Designing a minibinder against an XRE family regulator

The target is an XRE family transcriptional regulator from Paenibacillaceae, or possibly one domain of it.

Target sequence: MAKRRFVTNIQEVRKERGMTQQEVGQGFRKPVDITMISRWERGVVRPTATNLLELARVLKINPAKLHFVEDRQDSL

Starting binder, 86 residues: SLKIIIKILSFIIMYLTSYYEKVEKRAERNGSKKDAILAKILKKILEILIEIHLDLNTILNQQEQQELDDEGDDDDEEARRRRRSQ

Computed backbone of the complex, before any changes:
């Protein structure tokens, strides 16, 4: 499986907050690398519920408003 | 309806997140062991509800795609028969 297909609004929320990917990753109690933030934003990997809670706290948004929806539009 | 269930779960998550944050801050401020235990339990409940919420949204998206495909299938069936005849 070369690609994961998740539709997500993380990048939109981050930009609305005026935050960089580095600022988001450094806001975690256990800092998260920029590479992982990028993978979440591109929909390649879905964060765990634990990481999604921290992401929501850092982005100052309720976790229920962060979307990760698997898209059935398989590119293959 | 699945949409209604998702909305109810979203409100539950919103409420519990606010409550969890209050309890967590209170535990840190007061050093309360009772509040620290409660915060851990609330976090676990939230993690489970978030997983369910994510899964339900995926299922809803799949159902909506299925409904669109079904409305178009009558035309596709005739096209599919022509390909098989080749």
């Amino acid at each position: 499986m070369a690609k994961r297909r998740f539709v997500t609004n993380i990048q939109e929320v981050r930009k609305e907050r005026g935050m960089t990917q580095q600022e988001v990753g450094q806001g975690f109690r256990k800092p998260v690398d920029i590479t992982m933030i990028s993978r979440w934003e591109r929909g390649v990997v879905r964060p765990t519920a634990t990481n999604l809670l921290e992401l929501a706290r850092v982005l100052k948004i309720n976790p229920a408003k962060l979307h990760f929806v698997e898209d059935r539009q398989d590119s293959l | 309806s699945l949409k209604i269930i998702i909305k109810i779960l979203s409100f539950i998550i919103m409420y519990l997140t606010s409550y969890y944050e209050k309890v967590e801050k209170r535990a840190e401020r007061n050093g309360s062991k009772k509040d620290a235990i409660l915060a851990k339990i609330l976090k676990k409940i939230l993690e489970i509800l978030i997983e369910i919420h994510l899964d339900l949204n995926t299922i809803l998206n799949q159902q909506e795609q299925q409904e669109l495909d079904d409305e178009g299938d009558d035309d596709d069936e005739e096209a599919r028969r022509r390909r098989r005849s080749q």

The site centres on the target's helical residues Ala49, Thr50, Leu53, Pro63 and Ala64. Around them lie Arg29, Arg46 and Asn62 in loops, and Val69 and Glu70 in a strand. The binder meets this surface with two helices. All structures here, and all verdicts on whether binding rises, falls or holds, are computed rather than measured. Each variant edits the binder and is compared with the baseline, the best design so far.

1. Q: Good or bad for predicted binding: isoleucine 50 to methionine with glutamate 51 to arginine? A: Very bad. In the baseline's second helix, Ile50 nestles against the target's Ala49, Leu53 and Pro63, while Glu51 forms a salt bridge with the target's Arg46. The variant has no reliable modelled placement. Arginine at 51 may repel Arg46, and flexible methionine may fit the nonpolar patch less well.

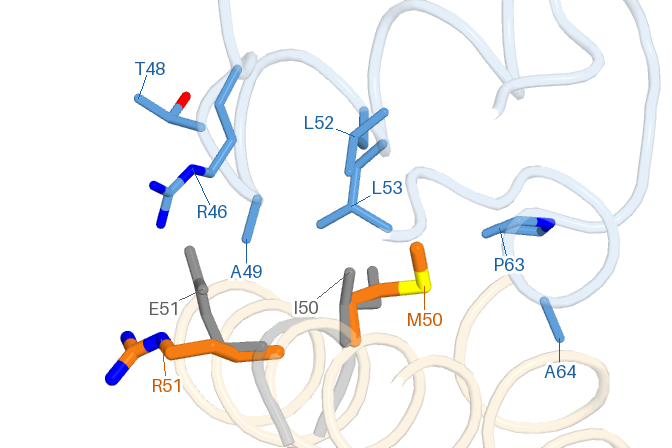
Isoleucine 50 to methionine and glutamate 51 to arginine near the target's Arg46, Ala49, Leu53 and Pro63, with old side chains gray, new ones orange and target residues blue. In every panel, a dashed line is a polar contact in that particular model; the text follows the consensus of the predictions, so the two can differ.

2. Q: With lysine 43 to phenylalanine and asparagine 61 to aspartate, is the predicted binder stronger or weaker than the baseline? A: Much weaker. Lys43 only grazes the target's Thr50 and Leu53, whereas Asn61 rests on Val69 and hydrogen bonds to the Glu70 backbone. How the variant docks is uncertain. Aspartate may bring unwelcome negative charge near Glu70, though the bulky phenylalanine could also be responsible.

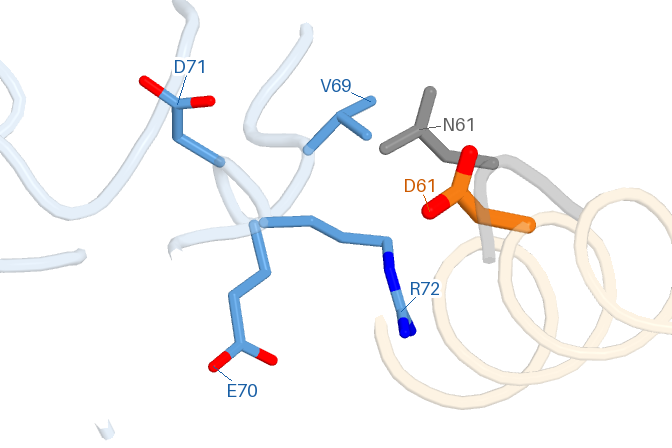
Asparagine 61 to aspartate beside the target's Val69, Glu70, Asp71 and Arg72.

3. Q: If the baseline acquires serine 10 to glycine and glutamate 47 to valine, which way does predicted binding move? A: Probably nowhere. Position 10, in the first helix, barely reaches the target either way. Valine keeps Glu47's contact with the target's Ala49 and Thr50 but cannot form its hydrogen bond to Thr50, suggesting that this bond is dispensable. The baseline stands.

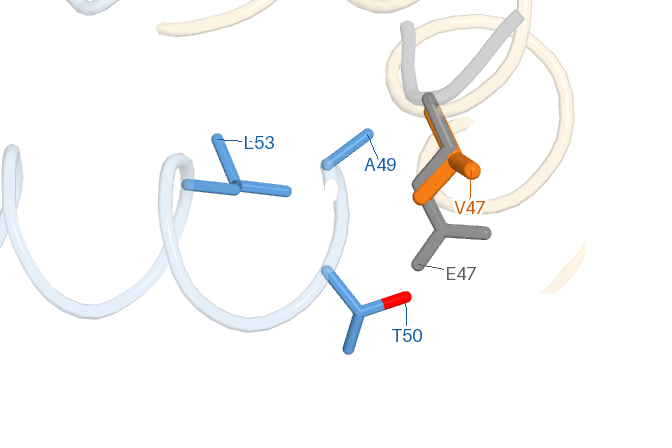
Glutamate 47 to valine by the target's Ala49, Thr50 and Leu53.

4. Q: Should leucine 46 to lysine with glutamate 51 to glutamine be avoided? A: Yes, predicted binding drops sharply. The binder's Leu46 normally lies against the target's Leu53, and lysine puts a charge into that greasy contact. Glutamine keeps roughly the shape of Glu51 but lacks the charge that pairs with the target's Arg46. Either could explain why no convincing complex emerges.

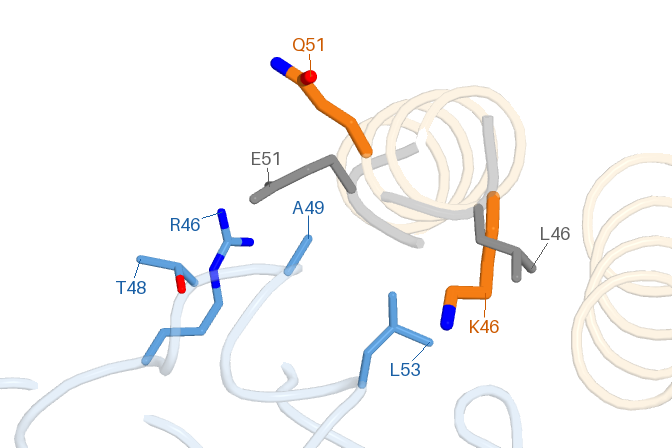
Leucine 46 to lysine and glutamate 51 to glutamine, overlaid on the earlier design's pose near the target's Arg46, Ala49 and Leu53.

5. Q: Are isoleucine 13 to phenylalanine and glutamate 51 to aspartate good or bad for predicted binding? A: Very bad. Ile13, in the first helix, sits on the target's Pro63 and Ala64, where an aromatic ring may be too large. Aspartate keeps the negative charge at 51 but may be too short to reach the target's Arg46. The variant's placement is too uncertain to check either idea.

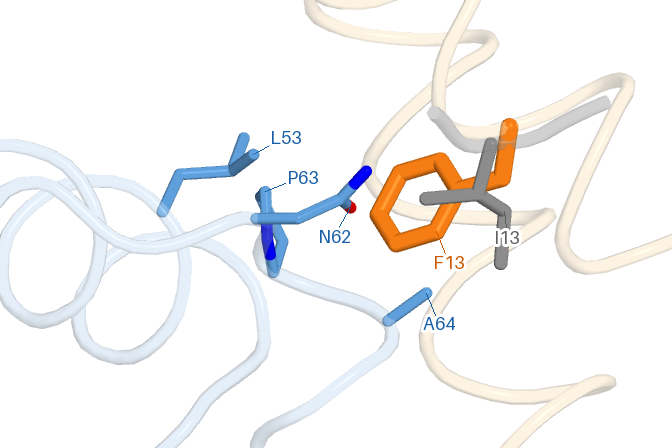
Isoleucine 13 to phenylalanine near the target's Asn62, Pro63 and Ala64.

6. Q: Does isoleucine 50 to lysine with leucine 54 to valine give a stronger or weaker predicted binder? A: A far weaker one, with no dependable docking arrangement. Lysine at 50 would place a charge against the target's nonpolar Ala49, Leu53 and Pro63, which is plausibly costly. Valine also shortens the side chain that leans on the target's Arg46.

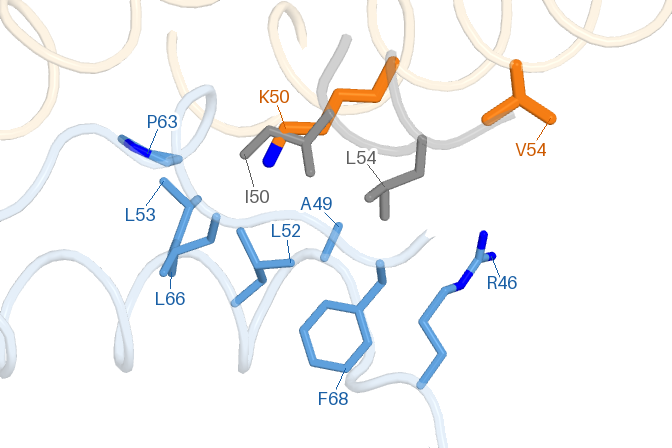
Isoleucine 50 to lysine and leucine 54 to valine, overlaid on the earlier design's pose near the target's Arg46, Ala49, Leu53 and Pro63.

7. Q: Suppose the baseline gains leucine 54 to tryptophan and asparagine 57 to tyrosine: where does predicted binding go? A: Downward, most likely. Tryptophan keeps the contact with the target's Arg46 and adds Leu52 and Phe68. Tyrosine reaches the target's His67 and Val69, where Asn57 has no lasting contact. However, the binder's Asn61 loses its hydrogen bond to the Glu70 backbone, so the large rings may gain contact while nudging the helix out of position.

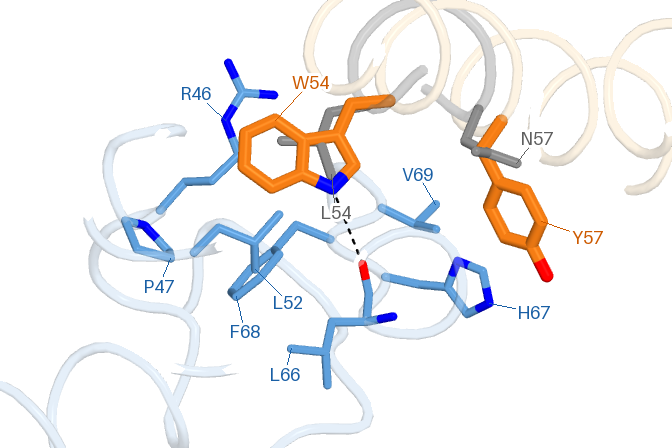
Leucine 54 to tryptophan and asparagine 57 to tyrosine among the target's Arg46, Leu52, His67, Phe68 and Val69.

8. Q: Is leucine 54 to isoleucine with asparagine 61 to phenylalanine a pair to avoid? A: Not necessarily; it is predicted to be about neutral. Isoleucine only brushes the target's Arg46, Leu52 and Phe68, loosening leucine's hold on Arg46. Phenylalanine gives up the hydrogen bond to the Glu70 backbone but lies against the target's Val7, Val69 and Asp71. Gains and losses may cancel, and the baseline stays.

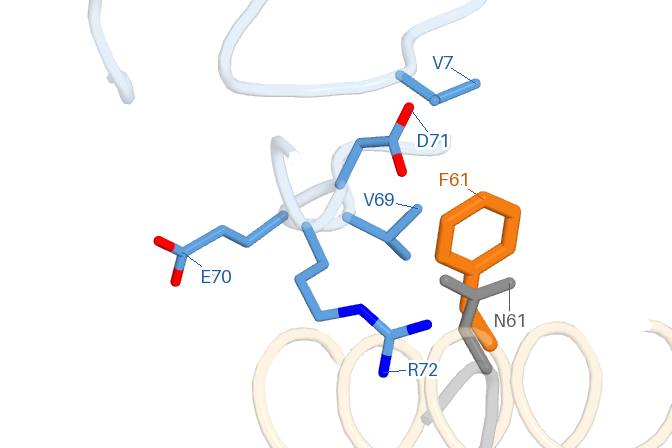
Asparagine 61 to phenylalanine near the target's Val7, Val69, Glu70 and Asp71.

9. Q: Good or bad for predicted binding: methionine 14 to proline with asparagine 61 to glycine? A: Bad. Proline still touches the target's Asn62, as methionine does, but it tends to distort helices. Glycine has no side chain, and position 61 loses its hold on the target's Val69 and Glu70. Weakened helices and lost contact may both contribute.

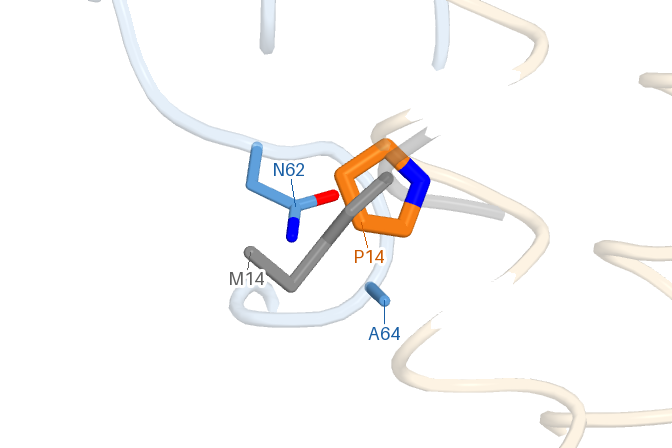
Methionine 14 to proline beside the target's Asn62 and Ala64.

10. Q: Is the variant with glutamate 24 to aspartate and leucine 54 to glutamate expected to bind more strongly or more weakly? A: Far more weakly, and its position on the target is unresolved. Shortening Glu24 in the first helix may break its salt bridge with the target's Arg29. Glutamate at 54 might seem to suit the target's Arg46, but it also brings charge near the nonpolar Leu52 and Phe68.

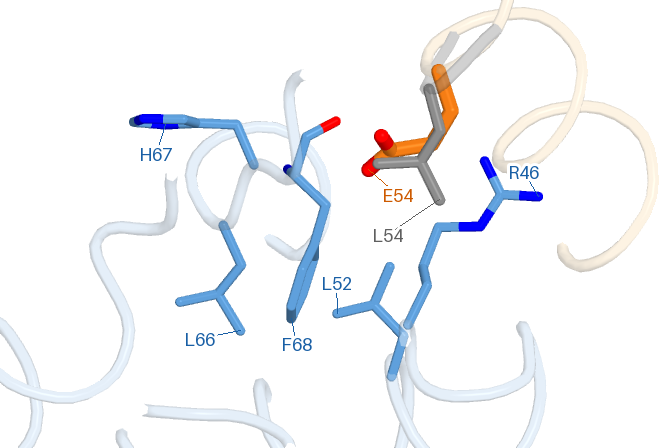
Leucine 54 to glutamate near the target's Arg46, Leu52 and Phe68.

11. Q: If the baseline takes on glutamate 47 to arginine and glutamate 51 to lysine, which way does predicted binding move? A: Steeply downward, most likely. Arg47 still touches the target's Thr50 but loses the hydrogen bond to it and the contact with Ala49. Lys51 only skims Ala49, and the salt bridge to the target's Arg46 is gone. Reversing both charges near that arginine probably turns attraction into repulsion.

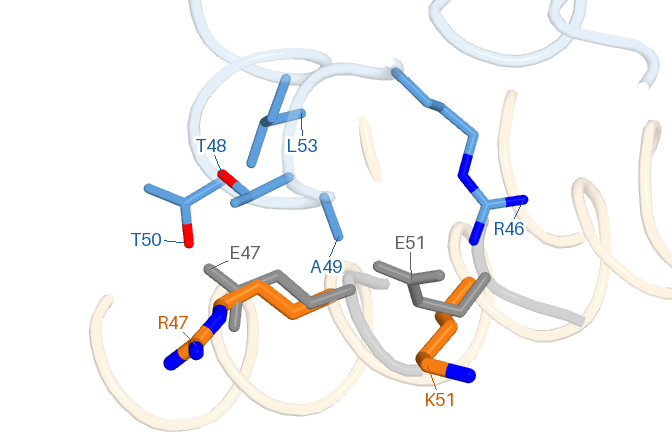
Glutamate 47 to arginine and glutamate 51 to lysine by the target's Arg46, Ala49 and Thr50.

12. Q: Should methionine 14 to histidine with asparagine 61 to tyrosine be avoided? A: No, predicted binding rises. Histidine retains methionine's contact with the target's Asn62. Tyrosine stays on Val69 but loses asparagine's hydrogen bond to the Glu70 backbone. These contacts do not explain the gain, and neither edit can be credited alone. Both enter the new baseline.

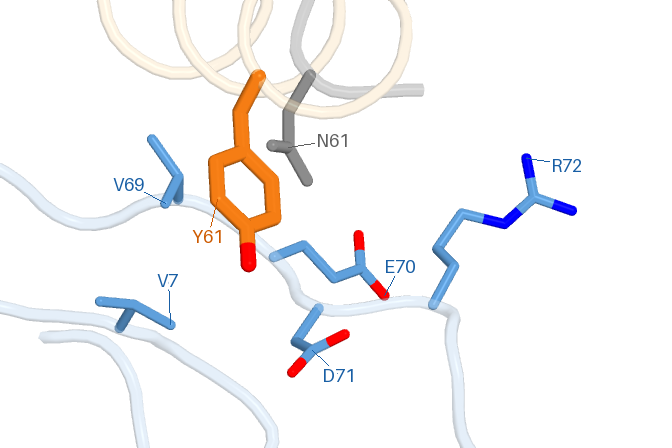
Asparagine 61 to tyrosine near the target's Val7, Val69, Glu70 and Arg72.

13. Q: Are lysine 43 to tyrosine and glutamate 51 to histidine good or bad for predicted binding? A: Very bad, and no trustworthy complex results. Tyrosine puts a large ring where lysine scarcely meets the target's Thr50 and Leu53. Histidine removes the negative charge that pairs with the target's Arg46. That loss is a likely cause, although the earlier variant with a ring at 43 also fares badly with Glu51 intact.

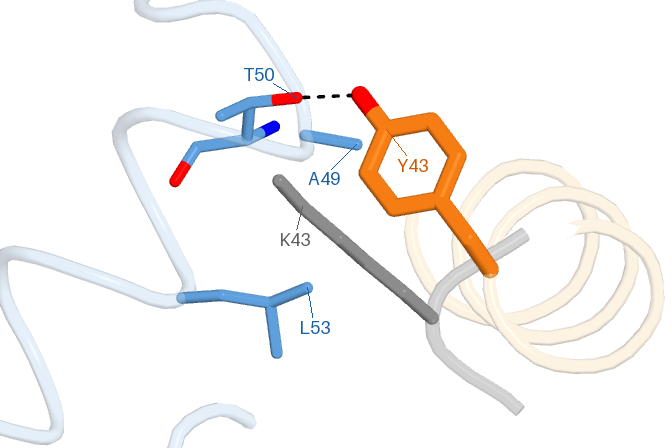
Lysine 43 to tyrosine beside the target's Ala49, Thr50 and Leu53.

14. Q: With asparagine 57 to lysine and threonine 58 to asparagine, is the predicted binder stronger or weaker? A: Stronger. Asn57 hardly touches the target's Val69, but the longer lysine hydrogen bonds to the backbone of Ala64 and Leu66, and both bonds to and rests against His67. Its amino group probably suits exposed backbone oxygens in this stretch. Asn58 keeps threonine's contact and backbone hydrogen bond with Glu70 and adds Val69. Both edits join the baseline.

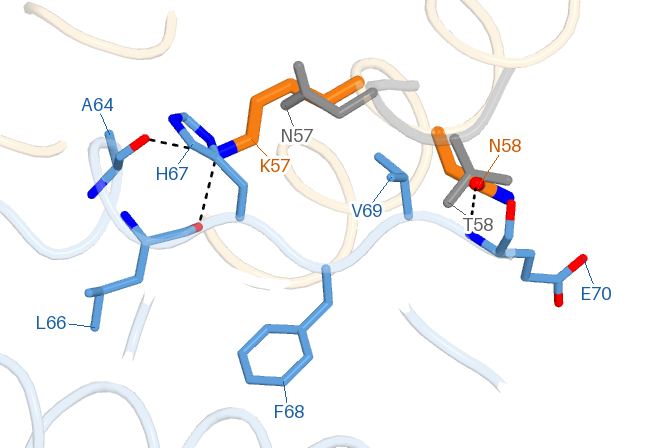
Asparagine 57 to lysine and threonine 58 to asparagine along the target's Ala64, Leu66, His67, Val69 and Glu70.

15. Q: If the baseline acquires aspartate 55 to asparagine and glutamine 66 to aspartate, where does predicted binding go? A: Upward, most likely. Asn55 gives up aspartate's salt bridge with the target's Arg46 and now only grazes it. Asp66 forms a salt bridge with the target's Arg72, where glutamine has no stable contact. The binder's Tyr61 also settles against Arg72, and Gln62 hydrogen bonds to it. This new cluster plausibly outweighs the loss, and both edits carry forward.

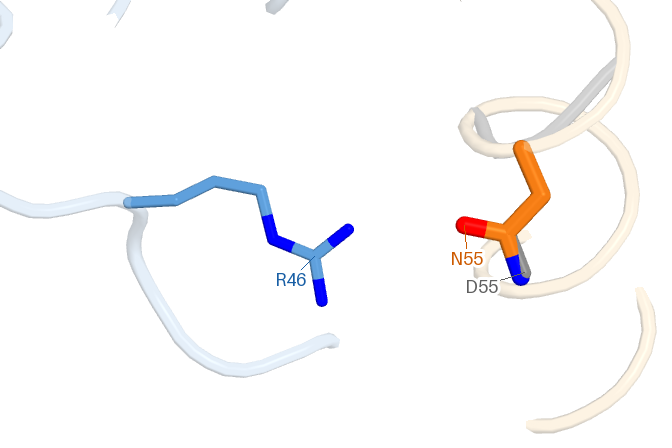
Aspartate 55 to asparagine beside the target's Arg46.

16. Q: Should isoleucine 13 to arginine with glutamate 21 to tyrosine be avoided? A: Yes, predicted binding falls heavily, and the docking becomes uncertain. Arginine puts a long, charged side chain where Ile13 fits against the target's Pro63 and Ala64. Glu21 makes only glancing contact with the target's Arg57, so position 13 is the likelier cause, though the pair cannot be separated.

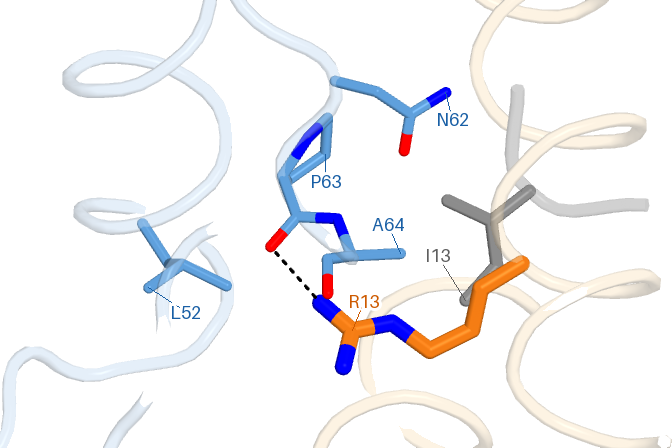
Isoleucine 13 to arginine near the target's Leu52, Asn62, Pro63 and Ala64.

The best design overall is variant 15, carrying His14, Asn55, Lys57, Asn58, Tyr61 and Asp66. It is predicted to bind far better than the starting design, with a confidently modelled interface.

Final sequence: SLKIIIKILSFIIHYLTSYYEKVEKRAERNGSKKDAILAKILKKILEILIEIHLNLKNILYQQEQDELDDEGDDDDEEARRRRRSQ

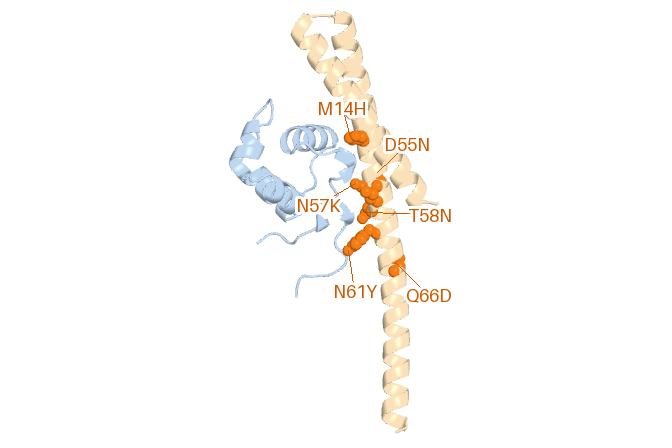
The whole final complex, with the target pale blue, the binder pale orange and side chains that differ from the start as orange spheres.

What does this target want from a binder? Since all edits come in pairs, single-position preferences are inferences. The predictions favor an aliphatic core: the binder's Ile13, Leu46 and Ile50 against the target's Ala49, Leu53, Pro63 and Ala64, with Leu54 on Arg46 and Leu52. They also favor acidic partners for the target's arginines: Glu24 for Arg29, Glu51 for Arg46, and Asp66, joined by Asp69, for Arg72. Along the target's stretch from Ala64 to Arg72, they favor hydrogen bonding through Lys57, Asn58 and Gln62, and a ring such as Tyr61 over Val69 and Arg72. The binder's hydrogen bond from Glu47 and salt bridge from Asp55 appear expendable.

The predictions argue against charge in the core and against replacing Glu51, since every variant that does either fares far worse. Rings at 13 or 43, large rings at 54 and 57 together, and proline or glycine at helical contacts also appear only in variants predicted to bind more weakly, although glycine is tolerated at the marginal position 10.